# Side-chain substitutions in a nanobody against a CSD domain-containing protein

The target is a CSD domain-containing protein from Gammaproteobacteria.

Target sequence: MSKETGYINAFNDFKGFGFIRREKGKDVYFSIDDFETEVEFEAVSVGLQVAFLVKKEAKGPKAFCIEFS

Starting nanobody, numbered sequentially along the chain: QLQLVESGGGLVQAGGSMRLSCAASGTFSILTMGWHRQAPGKQRELVARIRGGRTGYDDSVKGRFTISRDNTKNTVYLQMNSLKVEDTAVYYCAAVQEPSGYTYEPIEYWGQGTQVTVSS

This is the structural model for those sequences.
Amino acid sequence: MSKETGYINAFNDFKGFGFIRREKGKDVYFSIDDFETEVEFEAVSVGLQVAFLVKKEAKGPKAFCIEFS
Amino acid sequence: QLQLVESGGGLVQAGGSMRLSCAASGTFSILTMGWHRQAPGKQRELVARIRGGRTGYDDSVKGRFTISRDNTKNTVYLQMNSLKVEDTAVYYCAAVQEPSGYTYEPIEYWGQGTQVTVSS
């Protein structure tokens, strides 16, 4: 399963989650805990490019195994 | 319904210390707890937050303020040292519940706020 790419379109520093915008499909929810390796809150900002996998959950699509690209 | 019960606050001289506490009542899945403050004439701003073992601080308070959390009590603490007149504000406890759906809308709960006044 190959990773998709996109960029962080929104991130809420206090909440620790946001959304990734991709070329096709709806924006994908992510949490700071979904990165492939642990990252600091300060490392996450709007506009950064990322690679990630997507899983479908009852709440909607969620990104995981996220890495900066 | 999540309720946040704040304690602490009051009057303190510059250079002094103060500790704020905030307990979350009820049984909820809480991801982040933390503190915001609003000084006269300013917008409310994030001061510190804690999520799991991760802490974060506004640059203006780094090295002076320490946030900690007792997960067994769902209580967050803000230890404020080396207080400055500029720290005078209403301090609000806030908590983020695990979202019920993945949307852009924030789900935050707020305390009533406690006044911290730092006199010179």
């Amino acid at each position: 399963m190959s990773k998709e790419t996109g960029y962080i379109n929104a991130f809420n520093d206090f909440k620790g989650f946001g959304f990734i915008r991709r070329e096709k499909g709806k924006d994908v929810y992510f949490s700071i805990d979904d990165f492939e390796t642990e990252v600091e809150f300060e490392a996450v900002s709007v506009g950064l490019q990322v690679a990630f996998l997507v899983k479908k959950e009852a709440k909607g699509p969620k990104a995981f195994c996220i890495e900066f690209s | 319904q999540l309720q946040l019960v704040e304690s602490g606050g009051g009057l303190v001289q510059a250079g002094g210390s103060m500790r704020l506490s905030c307990a979350a009542s009820g049984t909820f899945s809480i991801l982040t707890m933390g503190w915001h403050r609003q000084a006269p004439g300013k917008q409310r701003e994030l001061v510190a937050r804690i999520r799991g073992g991760r802490t974060g601080y506004d640059d203006s308070v780094k090295g002076r303020f320490t946030i900690s959390r007792d997960n067994t009590k769902n209580t967050v603490y803000l230890q404020m040292n080396s207080l400055k007149v500029e720290d005078t504000a209403v301090y609000y406890c806030a908590a983020v519940q695990e979202p019920s759906g993945y949307t852009y809308e924030p789900i935050e709960y707020w305390g009533q706020g406690t006044q911290v006044t730092v006199s010179s």

Every structure and binding outcome described here is predicted by computation, and none has been measured.

## 1. Ala94Trp

Given Ala94Trp, binding is expected to be weaker than for the template, the best design so far and here the starting nanobody. Ala94, at the base of CDR3, rests against Phe14 in a target loop. The mutant has no reliable pose, which suggests that an indole cannot fit where a methyl group sits.

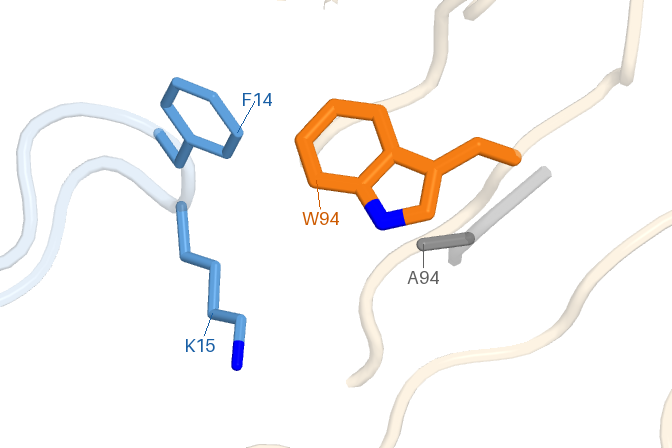
Ala94Trp beside target Phe14 and Lys15, with the old side chain gray, the new one orange and target residues blue. These views use one predicted model apiece and draw its polar contacts as dashes; the description keeps to bonds found in a majority of the models.

## 2. Glu108Trp

Glu108Trp on the binder lowers predicted binding relative to the template. In CDR3, Glu108 lies along target Lys15. Tryptophan adds bulk and removes a negative charge near that lysine, and either change might explain why the complex cannot be modelled with confidence.

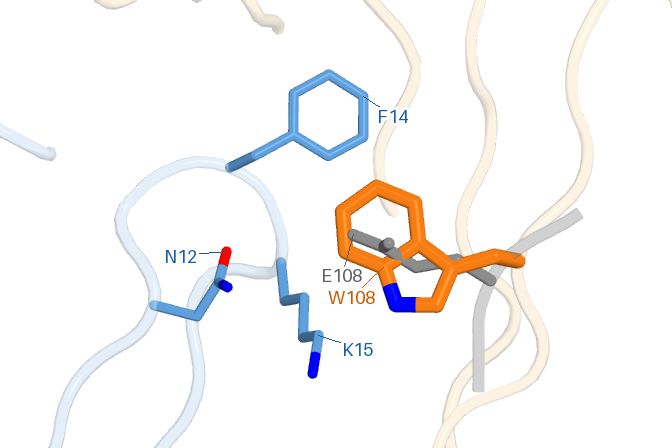
Glu108Trp with target Asn12, Phe14 and Lys15.

## 3. Thr32Leu

Next to the template, the Thr32Leu mutant is predicted to bind less well. Thr32 of CDR1 both touches target Phe14 and hydrogen-bonds to its backbone. Leucine has no hydroxyl to supply that bond, a plausible cost, although no dependable pose is available to confirm it.

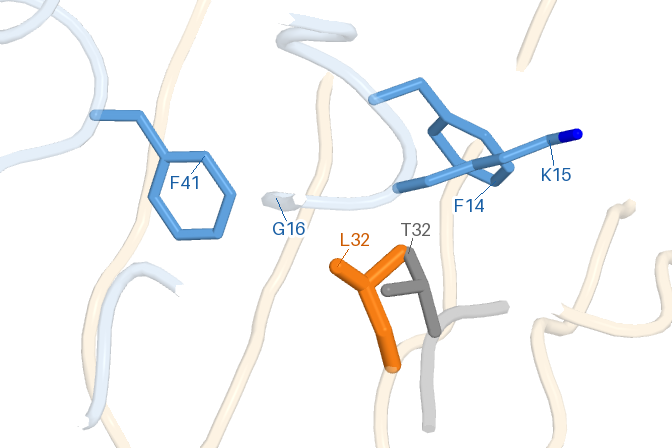
Thr32Leu with target Phe14, Lys15, Gly16 and Phe41.

## 4. Thr32Tyr

With Thr32Tyr, the model expects diminished binding. The docking is again uncertain, even though this side chain keeps a hydroxyl. Tyrosine holds it at the far end of a ring, probably too far out to reproduce threonine's bond to the backbone of target Phe14.

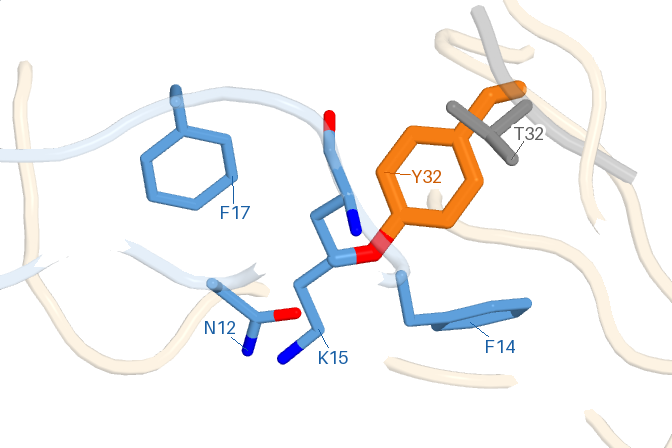
Thr32Tyr with target Asn12, Phe14, Lys15 and Phe17.

## 5. Met33Val and Arg51Lys

Met33Val and Arg51Lys together bring computed binding below the template's. Met33 of CDR1 only grazes target Phe14, whereas Arg51 of CDR2 forms a salt bridge with target Asp33, bonds to the Lys15 backbone and leans on Phe41. Lysine may be unable to span these partners as a guanidinium group does, but the mutant has no trustworthy pose and neither substitution is tested alone.

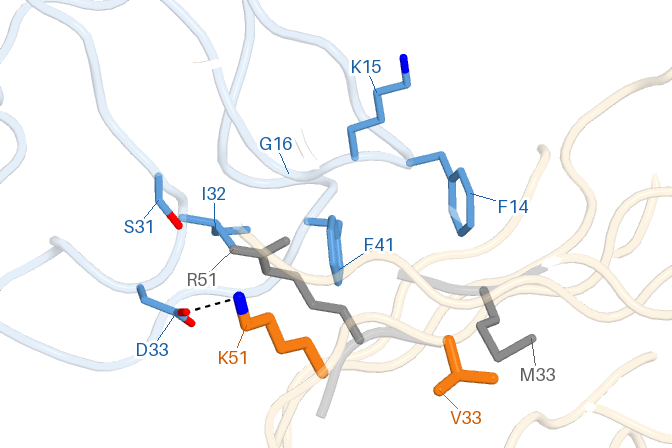
Met33Val and Arg51Lys with target residues including Phe14, Lys15, Asp33 and Phe41.

## 6. Gly34Tyr and Pro106Tyr

Compared with the template, the mutant carrying Gly34Tyr and Pro106Tyr is modelled as a poorer binder. Gly34 of CDR1 brushes target Phe14, and Pro106 of CDR3 sits against target Lys15. No convincing complex emerges. Crowding by either ring is possible, as is the loss of proline's restraint on the loop.

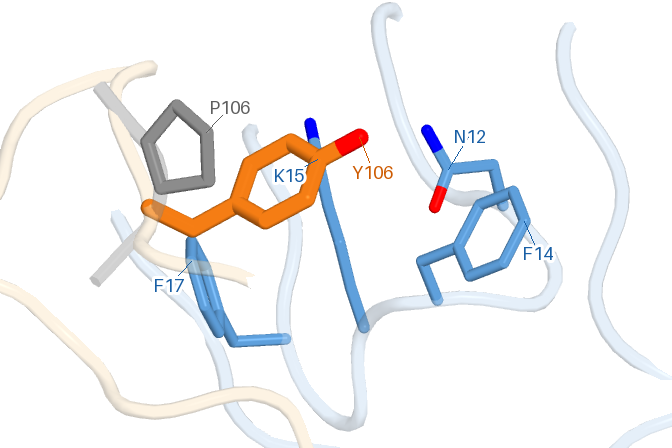
Pro106Tyr with target Asn12, Phe14, Lys15 and Phe17.

## 7. Gly34Leu and Glu108Trp

Given Gly34Leu and Glu108Trp, expected binding is diminished. Both add bulk, near target Phe14 and Lys15 respectively, and the binder's placement becomes doubtful. Since Glu108Trp is unfavorable by itself, this mutant says little about the leucine.

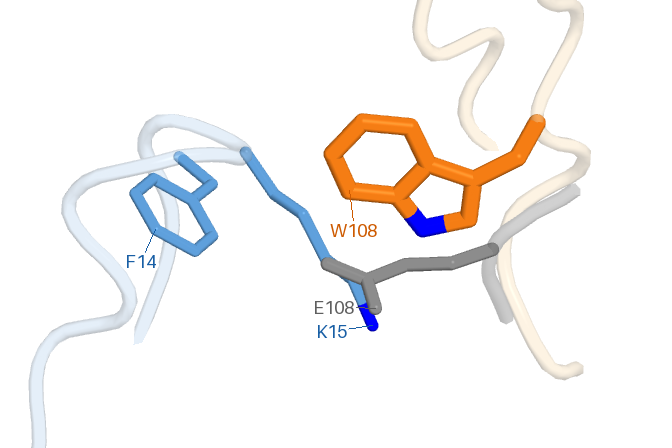
Glu108Trp with target Phe14 and Lys15.

## 8. Arg54Lys and Tyr102Ala

Arg54Lys and Tyr102Ala on the binder leave predicted binding about level with the template. Arg54 of CDR2 pairs with target Asp33, bonds to the Ile32 backbone and contacts Glu38 and Phe41, while lysine merely skims Glu38 and Val39. In CDR3, alanine gives up Tyr102's hydrogen bonds to target Glu57 and Lys59 and nearly all its packing.

Other links to target Asp13 and Lys59 also lapse, but binder Tyr104 takes up contacts with target Tyr29, Glu57 and Lys59, which may compensate. The template is unchanged.

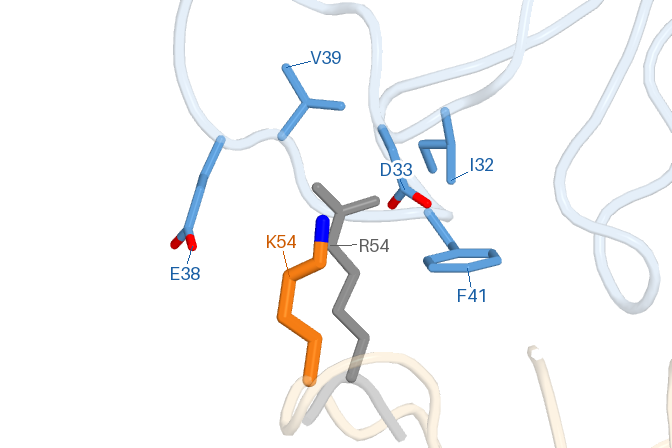
Arg54Lys with target Ile32, Asp33, Glu38, Val39 and Phe41.

## 9. Arg49Glu

Next to the template, the Arg49Glu mutant is predicted to bind worse. Arg49 of CDR2 holds target Asp13 through a salt bridge and a bond to its backbone, and lies against Phe14 and Phe41. Glutamate would bring a like charge toward Asp13, and repulsion may be why no credible pose is found.

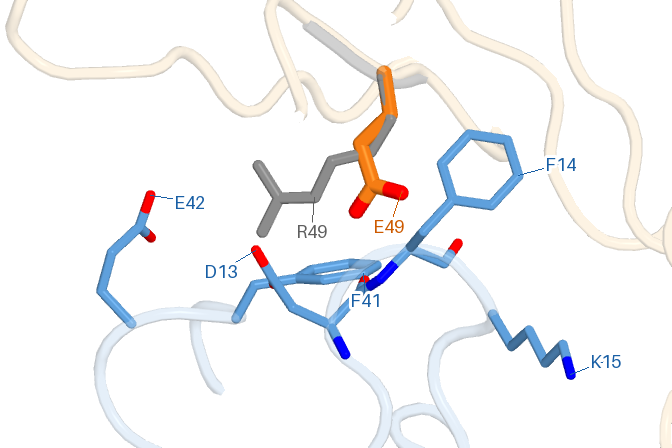
Arg49Glu laid onto the earlier design's pose, with target Asp13, Phe14, Lys15, Phe41 and Glu42.

## 10. Gly101Leu

Given Gly101Leu, the model expects greatly improved binding. Direct contact does not explain this, since glycine and leucine alike scarcely reach target Lys59 from CDR3.

The backbones of binder Ser100 and Thr103, however, now hydrogen-bond to that lysine, and binder Arg51 gains a bond to target Ser31. Binder Glu98 loses its salt bridge to Lys59, and Arg49 and Arg54 lose bonds to the target backbone. Replacing a flexible glycine may favor a better-fitting loop shape. This mutant becomes the template.

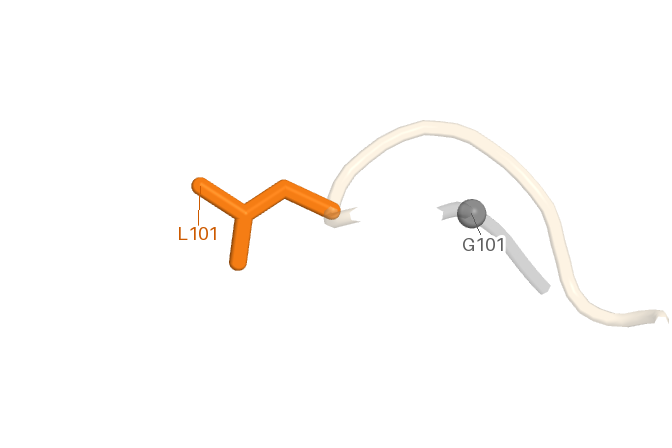
Gly101Leu, with the old binder laid onto the new pose and no target residue close enough to draw.

## 11. Arg49Met

Arg49Met on the binder raises predicted binding above the new template's. By now Arg49 forms salt bridges with target Asp13 and Glu42. Methionine surrenders both but fits against Asp13, Phe14 and Phe41, while binder Arg54 regains its bond to the target Ile32 backbone.

Together with the glutamate result, this suggests that a site flanked by two aromatic rings suits a flexible nonpolar chain better than either charge. Met49 is carried forward.

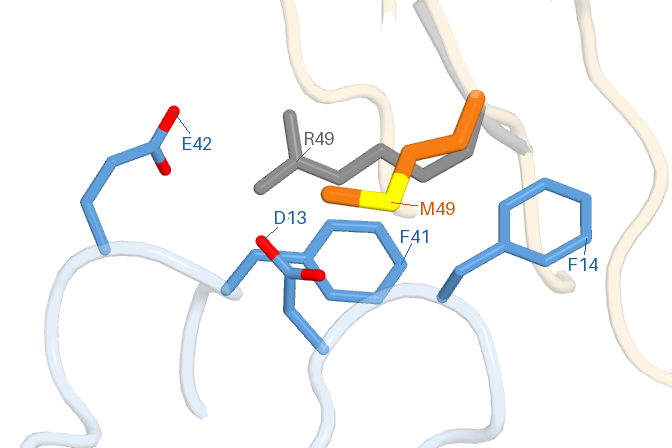
Arg49Met with target Asp13, Phe14, Phe41 and Glu42.

## 12. Thr32Glu

Beside the template, the Thr32Glu mutant is computed to bind far worse. Glutamate trades threonine's hold on target Phe14 for a salt bridge with Lys15, and the pose shifts. Framework His36 and Leu46 leave Phe14, and binder Met49 leaves target Asp13. The new ion pair and fresh contacts with target Gly16 and Tyr29 apparently cannot repay the disrupted packing.

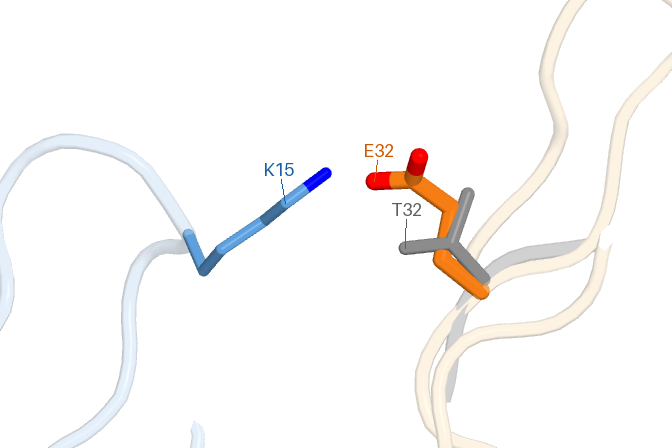
Thr32Glu near target Lys15, with the old binder laid onto the new pose.

## 13. Ala94Gly

With Ala94Gly, expected binding is essentially unaltered. Without its methyl group, this position hardly meets target Phe14. Binder His36 and Leu46 also lose the ring, but binder Trp110 now contacts it, perhaps offsetting the loss. The site seems to tolerate shrinkage better than the bulk of tryptophan, and the template keeps alanine.

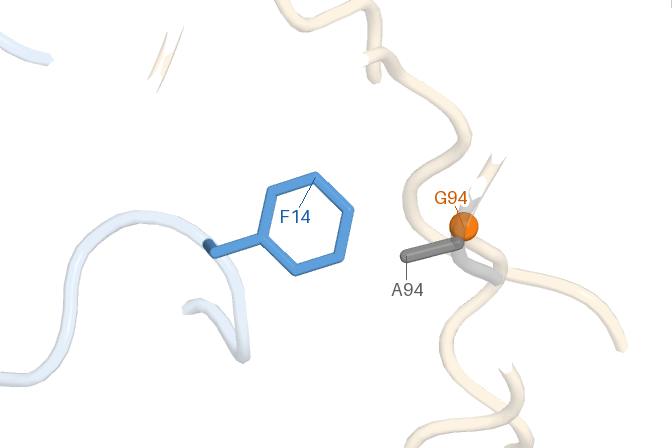
Ala94Gly with target Phe14.

## 14. Gly56Ser and Glu108Gln

Gly56Ser and Glu108Gln together lift modelled binding above the template's. In CDR2, serine turns glycine's marginal contacts into packing against target Phe41 and a hydrogen bond to Glu42. Binder Glu108 touches target Phe14 and Lys15 in this template; glutamine keeps only Phe14, while the backbone of binder Pro106 gains a bond to Lys15.

The serine hydroxyl is a natural partner for a carboxylate, but the credit cannot be divided between the substitutions. Both enter the template.

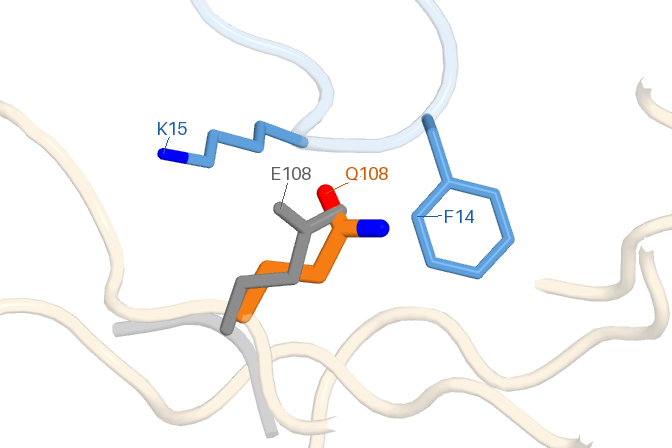
Glu108Gln with target Phe14 and Lys15.

## 15. Tyr57Ile

Next to the template, the Tyr57Ile mutant is predicted to bind about equally well. Tyr57 of CDR2 has only a glancing contact with target Glu42, and isoleucine has no lasting partner, so little seems to be at stake. Binder Tyr102 picks up target Ala58 without evident benefit, and the substitution is not kept.

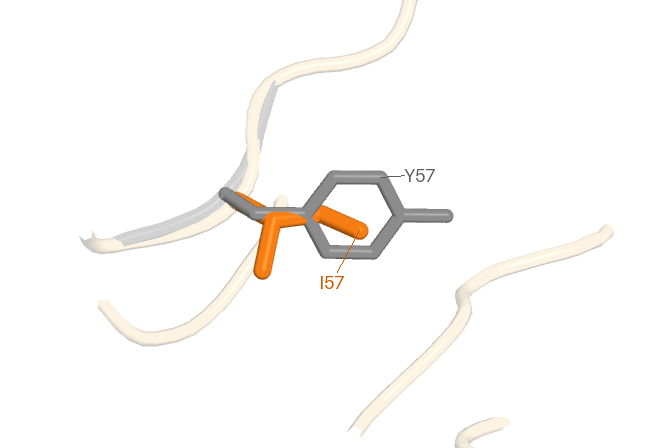
Tyr57Ile, with no target residue near enough to draw.

## 16. Val96Gln and Thr103Asn

Given Val96Gln and Thr103Asn, both in CDR3, the model expects sharply diminished binding. Val96 nestles against target Phe14 and Lys15, and the Thr103 backbone bonds to target Lys59. The mutant cannot be placed reliably. A longer, polar glutamine may spoil the packing, or asparagine may reshape the loop; the pair does not distinguish these explanations.

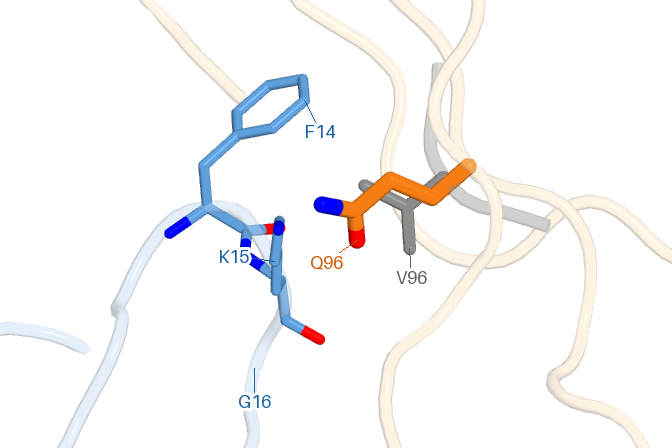
Val96Gln with target Phe14, Lys15 and Gly16.

## 17. Gly34Asp

Gly34Asp on the binder drops predicted binding far below the template's. Gly34 lies at the fringe of target Phe14, and the mutant yields no secure pose. Burying a carboxylate beside that ring would probably be costly. A lack of room would also fit the earlier double mutants with tyrosine or leucine here.

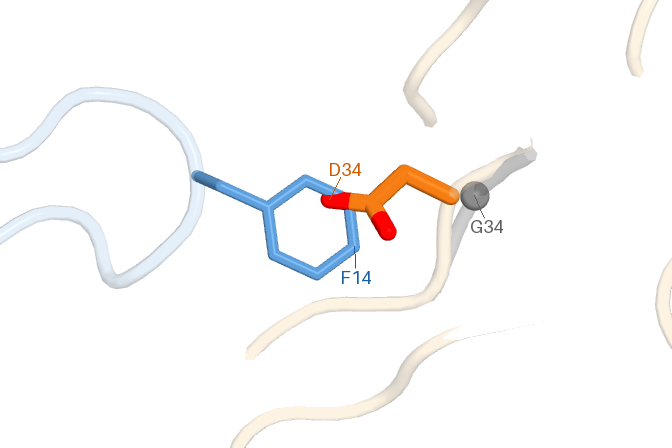
Gly34Asp laid onto the earlier design's pose, with target Phe14.

## 18. Ile107Lys

Compared with the template, the Ile107Lys mutant is expected to bind about as well. Neither residue makes a persistent target contact from this CDR3 position, which probably explains why the added charge matters so little. The template keeps isoleucine.

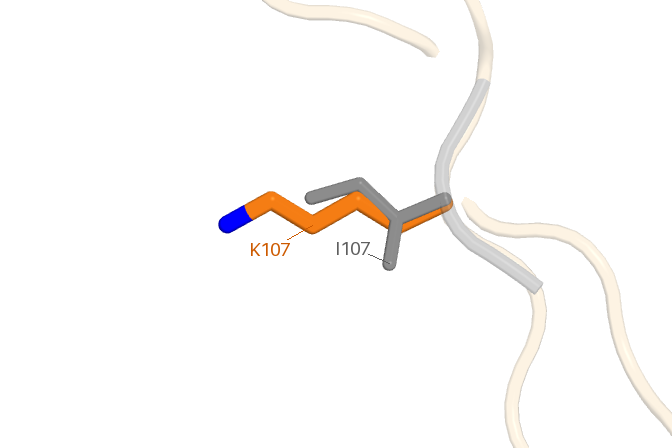
Ile107Lys, with no target residue within drawing range.

## The final design and what the target favors

The best design overall carries Arg49Met, Gly56Ser, Gly101Leu and Glu108Gln. It is predicted to bind far better than the starting nanobody, with a confidently modelled interface.

Final sequence: QLQLVESGGGLVQAGGSMRLSCAASGTFSILTMGWHRQAPGKQRELVAMIRGGRTSYDDSVKGRFTISRDNTKNTVYLQMNSLKVEDTAVYYCAAVQEPSLYTYEPIQYWGQGTQVTVSS

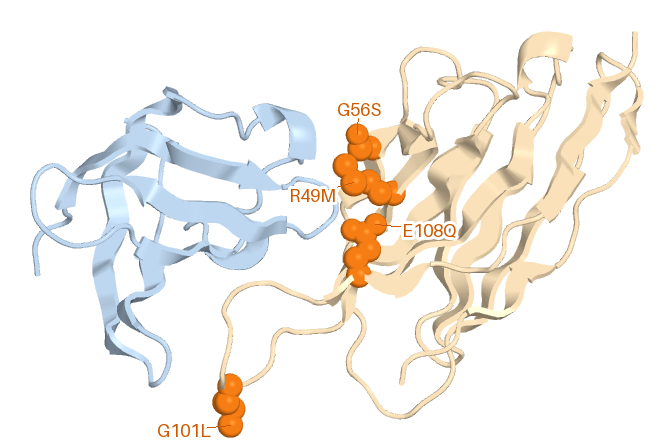
The whole final complex, with the target pale blue, the binder pale orange and side chains that differ from the start as orange spheres.

The predictions favor a close-fitting pocket for target Phe14, lined by binder Thr32, His36, Leu46, Met49, Ala94, Val96 and Gln108. They prefer a short hydrogen-bonding side chain at binder position 32, glycine at 34, a small residue at 94 and nonpolar methionine at 49.

In CDR2, the favored design sets Arg51 and Arg54 against target Asp33 and Phe41, although lysine at 54 is tolerated alongside Tyr102Ala. Binder Ser56, favored jointly with Gln108, reaches target Glu42. In CDR3, leucine is preferred to glycine at 101, apparently for a shape that presents backbone groups to target Lys59. Binder Tyr104 covers target Phe19 and Tyr29, while binder Glu105 and Pro106 hold target Lys15 and Phe17.

The predictions count against bulky replacements around target Phe14, acidic residues at binder positions 32, 34 and 49, and the pairing of Val96Gln with Thr103Asn. Above all, they favor keeping Phe14 enclosed over gaining a salt bridge at its expense.